Designing a helical minibinder against very short patch repair endonuclease

This site on the bacterial very short patch repair endonuclease posed a mixed chemical problem. Aromatic rings, which favor burial, lay beside a polar loop and among positively charged side chains, so a binder had to cover the rings while accommodating their charged neighbors. All structures and binding effects described here were computed, not measured.

Target sequence: MVDTLTAAERSHRMSLIRSRNTGPELALRRALHAKGLRYRIHFRGLPGKPDIVFTRRRVVVFVNGCFWHGHKCPTGHIPKSNSAFWKNKVETNRKRDARNIRALRAAGWKVIVVWECGLRNRLAIGATAASVAGRIVTRGWPSPKY

Starting binder, 70 residues: VEEIIRQMKETLDEMADAKEDYEQANKDVKKTSGGDGRFEKRIRDSALRQYEERELEYEELADELRKALQ

Co-folded model of the target and the binder:
Amino acid sequence: MVDTLTAAERSHRMSLIRSRNTGPELALRRALHAKGLRYRIHFRGLPGKPDIVFTRRRVVVFVNGCFWHGHKCPTGHIPKSNSAFWKNKVETNRKRDARNIRALRAAGWKVIVVWECGLRNRLAIGATAASVAGRIVTRGWPSPKY
Amino acid sequence: VEEIIRQMKETLDEMADAKEDYEQANKDVKKTSGGDGRFEKRIRDSALRQYEERELEYEELADELRKALQ
């Protein structure tokens, strides 16, 4: 890795890491919260480490980068240079995504995937939040088995 | 304790994957010295961010392990 960083450069990098939940994902979460939906983030106990977890409704939301997860949109385009490497990387990610989604669904979770291109600006974020909220609410509460 | 260790191992694997992506993307950026390189730089920066996020997660798990062993 970049192990030649000074202390100041390391501090700057850590500041950038701390901002990982800023911008579009944060705006999506705020919009969902404003609609009365309560969630957990950084929930590590589930396959694929979903970005947003609605534990009581058993719904998970993944916020996927279009390039890394192979979305069929202009943002998901694989550059021609070194395309074999990047195609293999994306295919590996797609296989992992499919495995995680199957495991989550087998455990009774509803899985919603949000693509980064649907969070491009304020209008898109609002439309995406409304769509996601509707899908969560229409699931209803899972029936207890006992 | 066993679950924390398992997650730490998984996080290390994810860091190694992100490092590989960064190294390849960085080579791609250097090859585009006469061109735009915008896609290559975006991929490089994204891979670095992924590595750093996994590094932070690893540090958090290490703290959890230390507390669990007290």

The binder began as two helices, both meeting the target's W68 and W86, with glutamates paired to the target's R13, R44 and K49. Each variant was built on the current lead, the best design up to that point, and compared with it. Edits always refer to binder residues.

Variant 1 changed the binder by D21N, Q24M and D36E, and predicted binding improved. On helix 1, position 21 still lay against the target's W68, W86 and K89, but its salt bridge to K89 became a hydrogen bond. A neutral amide may be easier to bury beside tryptophans. M24 stayed against the target's F85 and W86 and traded a hydrogen bond to N82 for packing. Position 36, on helix 2, had no stable contact before or after. No edit could be credited alone, and all three entered the current lead.

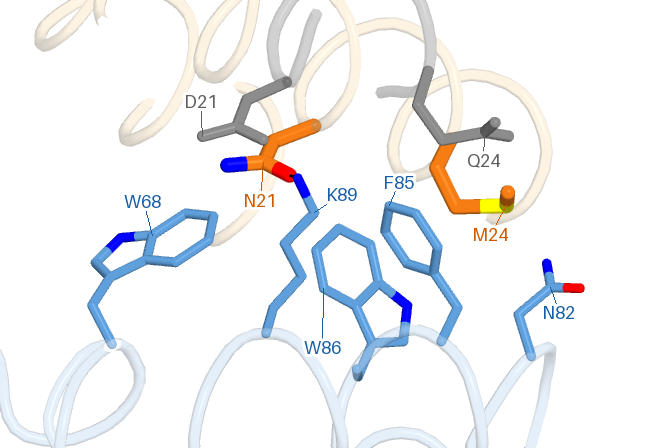
D21N and Q24M beside target W68, N82, F85, W86 and K89, with old side chains gray, new ones orange and target residues blue. Throughout, dashed lines are the polar contacts of just the one model drawn; only those that persist from model to model count as bonds in the text.

Variant 2 carried R49T, and the predicted verdict was neutral. The helix 2 arginine had touched and hydrogen-bonded to the target's N21, whereas threonine found no lasting partner. That contact seemed dispensable, or was offset by new ones elsewhere. The current lead stood.

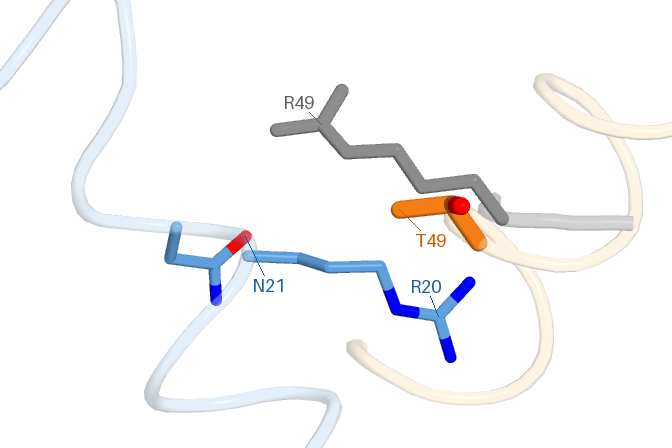
R49T near target R20 and N21.

For variant 3, with Q7K and I43F, predicted binding deteriorated sharply. On helix 1, Q7 had hydrogen-bonded to the target's R44, but lysine, sharing arginine's charge, made no stable contact. On helix 2, I43 had nestled among the target's F67, W68, P79 and W86. Phenylalanine lost P79, and the binder's S46 lost its hydrogen bond to W68. Charge repulsion, an oversized ring or both could have been responsible.

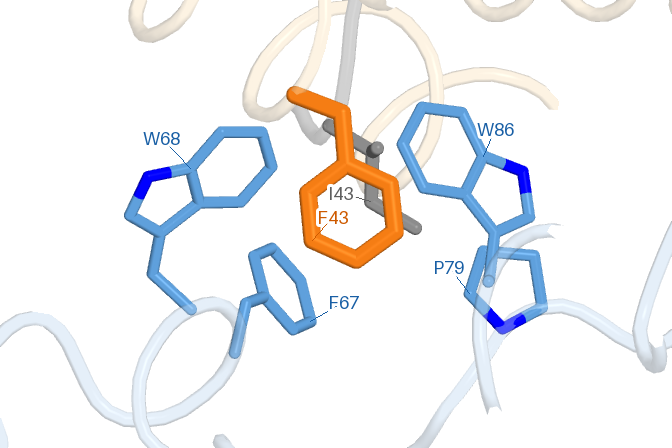
I43F among target F67, W68, P79 and W86.

Following M24Q in variant 4, the target was predicted to be bound about as well as by the current lead, which was kept. Glutamine regained its hydrogen bond to the target's N82 and still covered F85 and W86. This reversal suggested that the gain in variant 1 owed little to methionine.

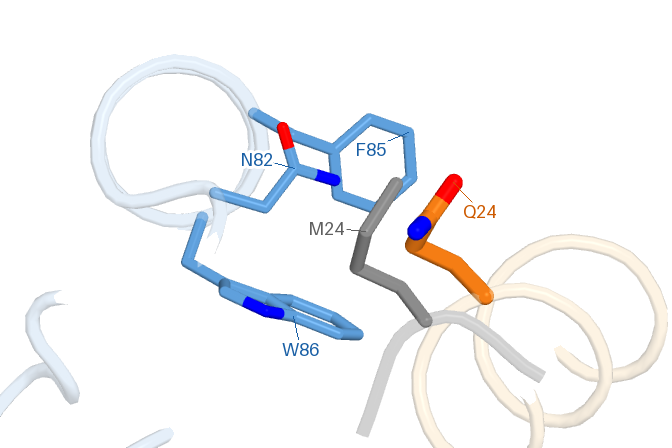
M24Q beside target N82, F85 and W86.

With M24L and S46V in variant 5, the binder's predicted hold loosened greatly. No reliable binding arrangement emerged, so new contacts could not be read. M24 had covered the target's N82, F85 and W86, while S46 had hydrogen-bonded to W68. Valine cannot make that side-chain bond, a plausible cause, although branched leucine may also have fitted poorly.

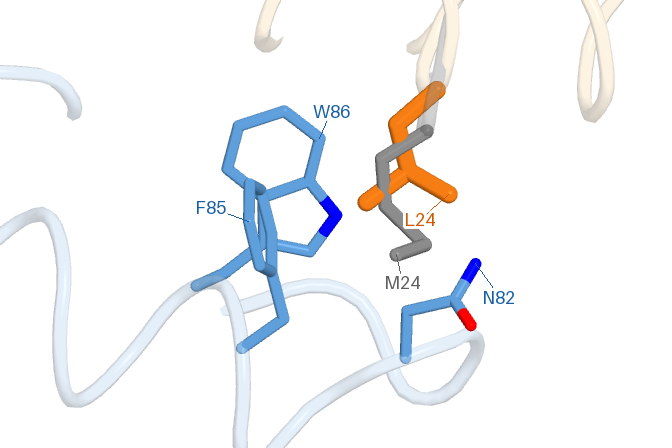
M24L with target N82, F85 and W86.

Variant 6 introduced E40Q, and predicted binding was enhanced. The helix 2 glutamate had lacked a consistent partner, while glutamine settled against the target's P79. Removing a charge probably made it easier to approach this nonpolar ring. Farther along the helix, the binder also gained packing with the target's M14 and R18. This became the current lead.

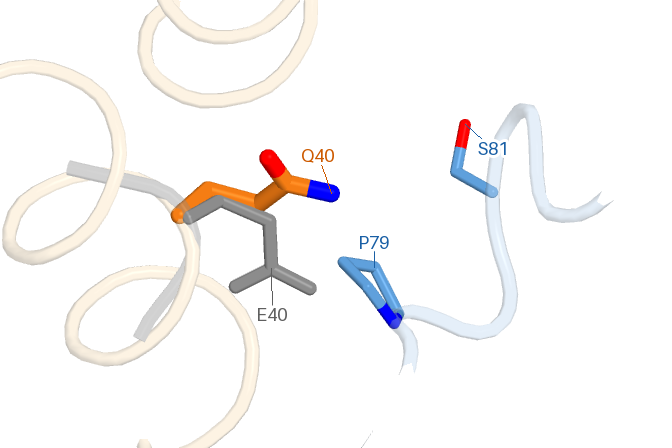
E40Q near target P79 and S81.

Variant 7 combined N21Y, E36N and Q40M, and the predicted verdict was a large loss. Tyrosine added packing with the target's F85 but gave up the hydrogen bond to K89. N36 lost glutamate's glancing contact with the target's P79 to S81 loop, and M40 reached W86 as well as P79. The added bulk may have crowded the tryptophans, though no edit was isolated.

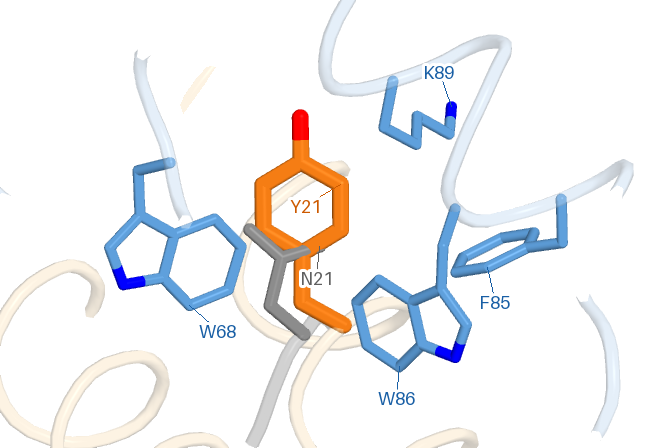
N21Y among target W68, F85, W86 and K89.

For variant 8, with F39M and R49T, predicted binding improved. On helix 2, methionine lay against the target's H77 and P79 as phenylalanine had, perhaps conforming to them more easily. R49 had by now lost its target contact, whereas T49 hydrogen-bonded to the target's R13. R49T alone had been neutral earlier, but the background differed, so credit remained uncertain. Both edits joined the current lead.

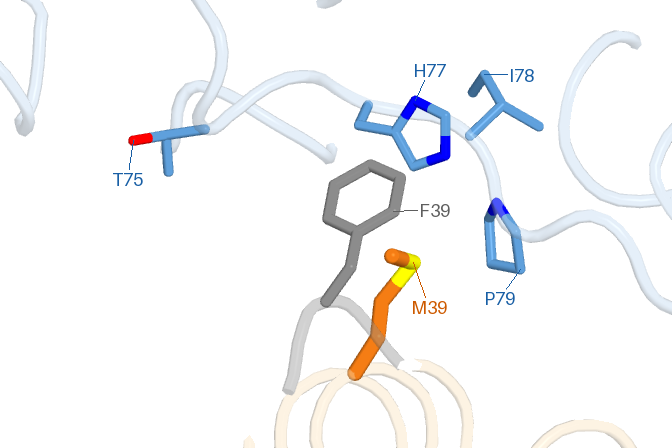
F39M beside target T75, H77, I78 and P79.

Following D28W in variant 9, predicted binding matched that of the current lead. The helix 1 aspartate had hydrogen-bonded to the target's S81 and N82, and tryptophan rested against them instead. The binder's E36 and Q40 formed new hydrogen bonds to S81, possibly compensating. The edit was not kept.

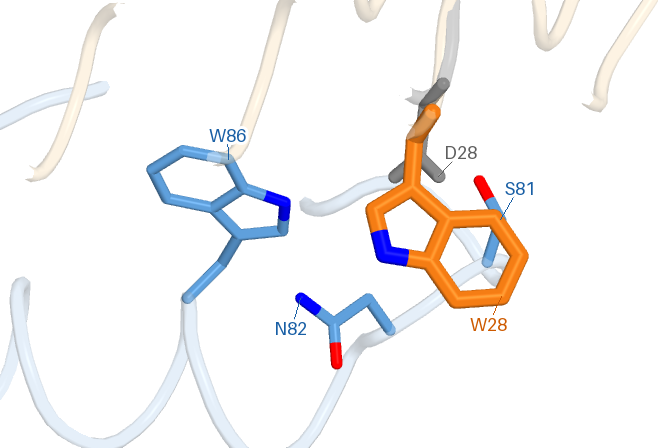
D28W near target S81, N82 and W86.

With D28W, T32V and R66K in variant 10, the predicted hold stayed about the same. W28 again replaced hydrogen bonds with packing. V32, in the binder's connecting loop, only grazed the target's S81, and position 66 on helix 2 remained unengaged. The current lead stood.

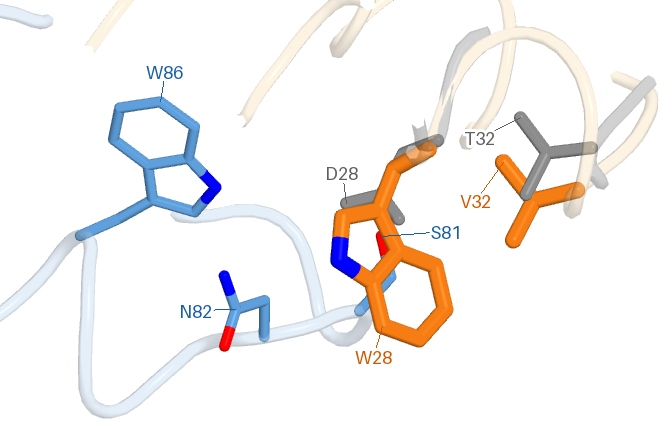
D28W and T32V near target S81, N82 and W86.

Variant 11 changed the binder by D13E, N26E and D28W, with no net effect on predicted binding. W28 lay against the target's S81 and N82 as before. Positions 13 and 26 on helix 1 had no persistent contact in either form, which probably explained their tolerance. None was adopted.

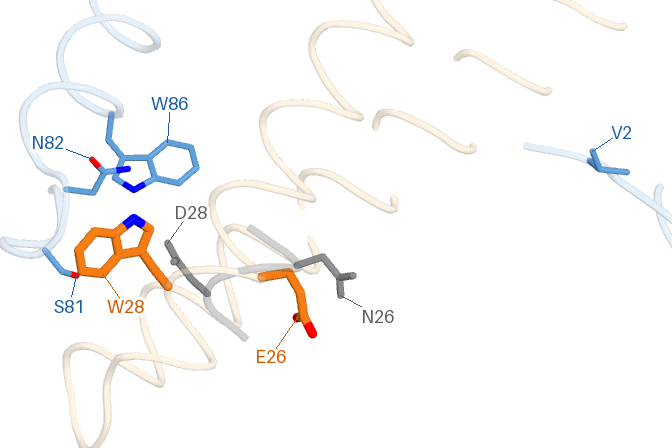
D28W and N26E with target V2, S81, N82 and W86.

Variant 12 carried N26E, E36V and L61F, and the predicted verdict was a loss. In the current lead, E36 lay against the target's P79 and hydrogen-bonded to the backbone of K80 and S81. Valine, with no polar tip, lost all of this. F61 on helix 2 touched the target's R44 as leucine had, position 26 stayed unengaged, and the binder shifted. The lost backbone bonds were a likely, unproven cause.

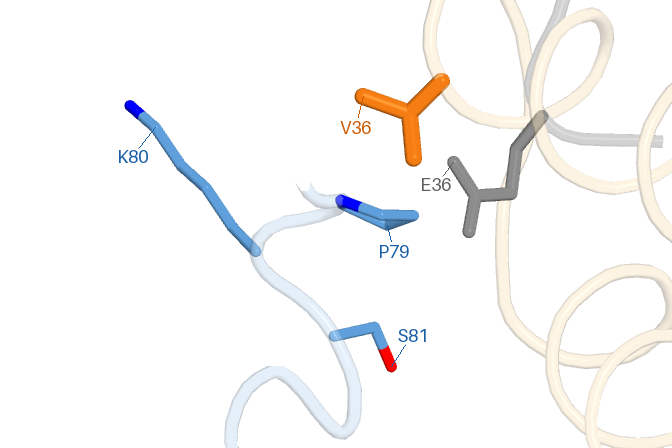
E36V near target P79, K80 and S81.

For variant 13, with V1P, predicted binding was essentially unchanged. Neither residue at the binder's amino terminus engaged the target, so there was probably little to gain or lose. The current lead remained.

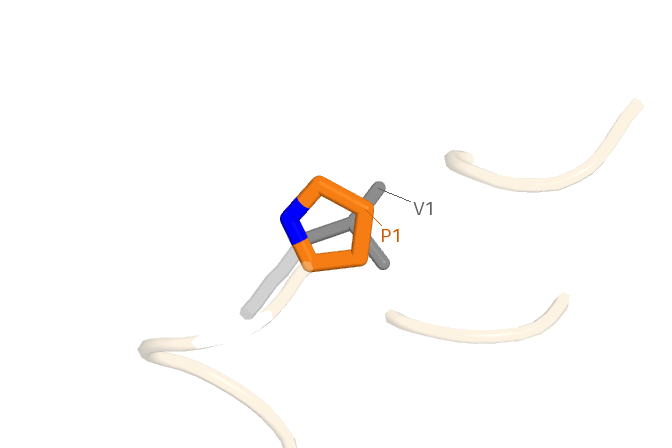
V1P, with no target residue close enough to be drawn.

Following M24K, M39L and L56Q in variant 14, the target was predicted to be bound less well than by the current lead. K24 and L39 kept their predecessors' partners, but lysine brought positive charge to the target's F85 and W86, in an already basic site. On helix 2, L56 had covered the target's I17 and R18, and polar glutamine let go of both. The binder shifted, and either the added charge or the lost packing may have hurt.

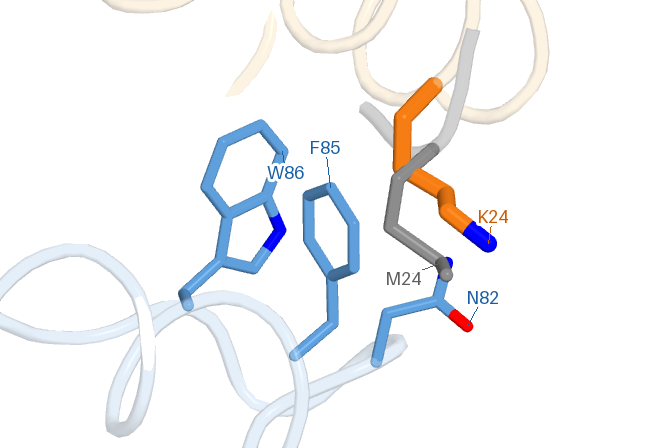
M24K beside target N82, F85 and W86.

With M24Q, D28A and E36D in variant 15, the predicted hold was about the same. Q24 hydrogen-bonded to the target's N82, while A28 gave up its bonds to S81 and N82. D36 retained the backbone bonds to the target's K80 and S81 and added another bond to S81, suggesting that either acid could serve here. The current lead was kept.

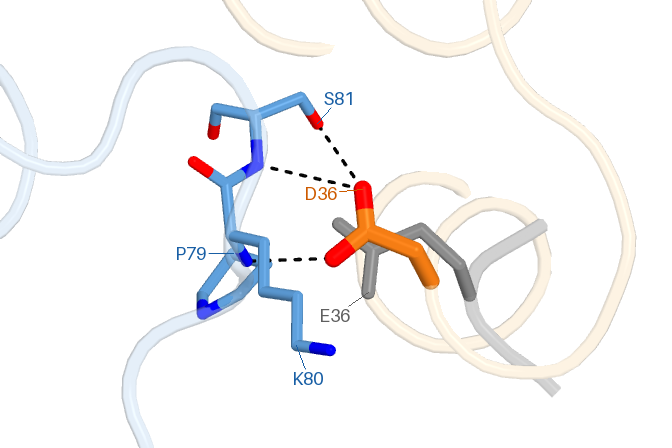
E36D beside target P79, K80 and S81.

Variant 16 introduced K30R, I43T and E52Y, and predicted binding was severely impaired. Position 30 on helix 1 stayed out of contact. Smaller, more polar T43 kept the target's F67, W68 and W86 but lost P79. On helix 2, Y52 spread across the target's L5, R13, M14 and I17 but forfeited glutamate's salt bridge to R13. Either loss could have mattered.

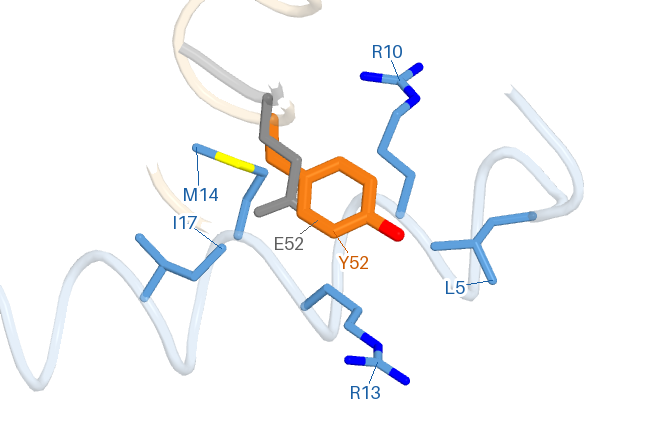
E52Y among target L5, R10, R13, M14 and I17.

The best design overall was variant 8, carrying D21N, Q24M, D36E, F39M, E40Q and R49T. It had a confidently modelled interface and was predicted to bind far better than the starting design.

Final binder: VEEIIRQMKETLDEMADAKENYEMANKDVKKTSGGEGRMQKRIRDSALTQYEERELEYEELADELRKALQ

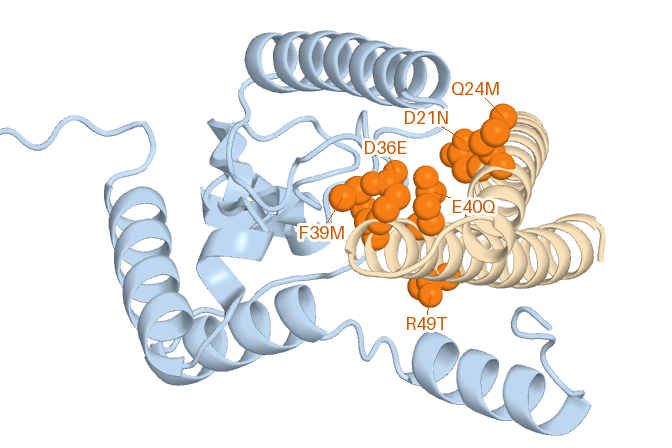
The final complex, with the target pale blue, the binder pale orange and side chains that differ from the start as orange spheres.

At the target's aromatic cluster, the predictions favored a close fit: binder I43 among F67, W68, P79 and W86, a small hydrogen-bonding S46 at W68, a compact N21 reaching K89, and methionine or glutamine at 24 over F85 and W86. Along the target's H77 to S81 loop, they favored an acid at binder position 36, methionine at 39 and neutral glutamine at 40, while 28 accepted very different side chains.

Around that core, the favored design met the target's positive charges with acids, including binder E52 at R13, E14 and E57 at K49, and E60 and E64 at R44. Binder Q7 and T49 added hydrogen bonds to the target's R44 and R13, and L56 covered its I17 and R18. The predictions argued against replacing binder I43 with a ring or a polar residue, enlarging 21, putting lysine at 7 or 24, making 56 polar, or removing the hydroxyl at 46 or the acids at 36 and 52. Each of these cautions came from combined edits, so none was established on its own.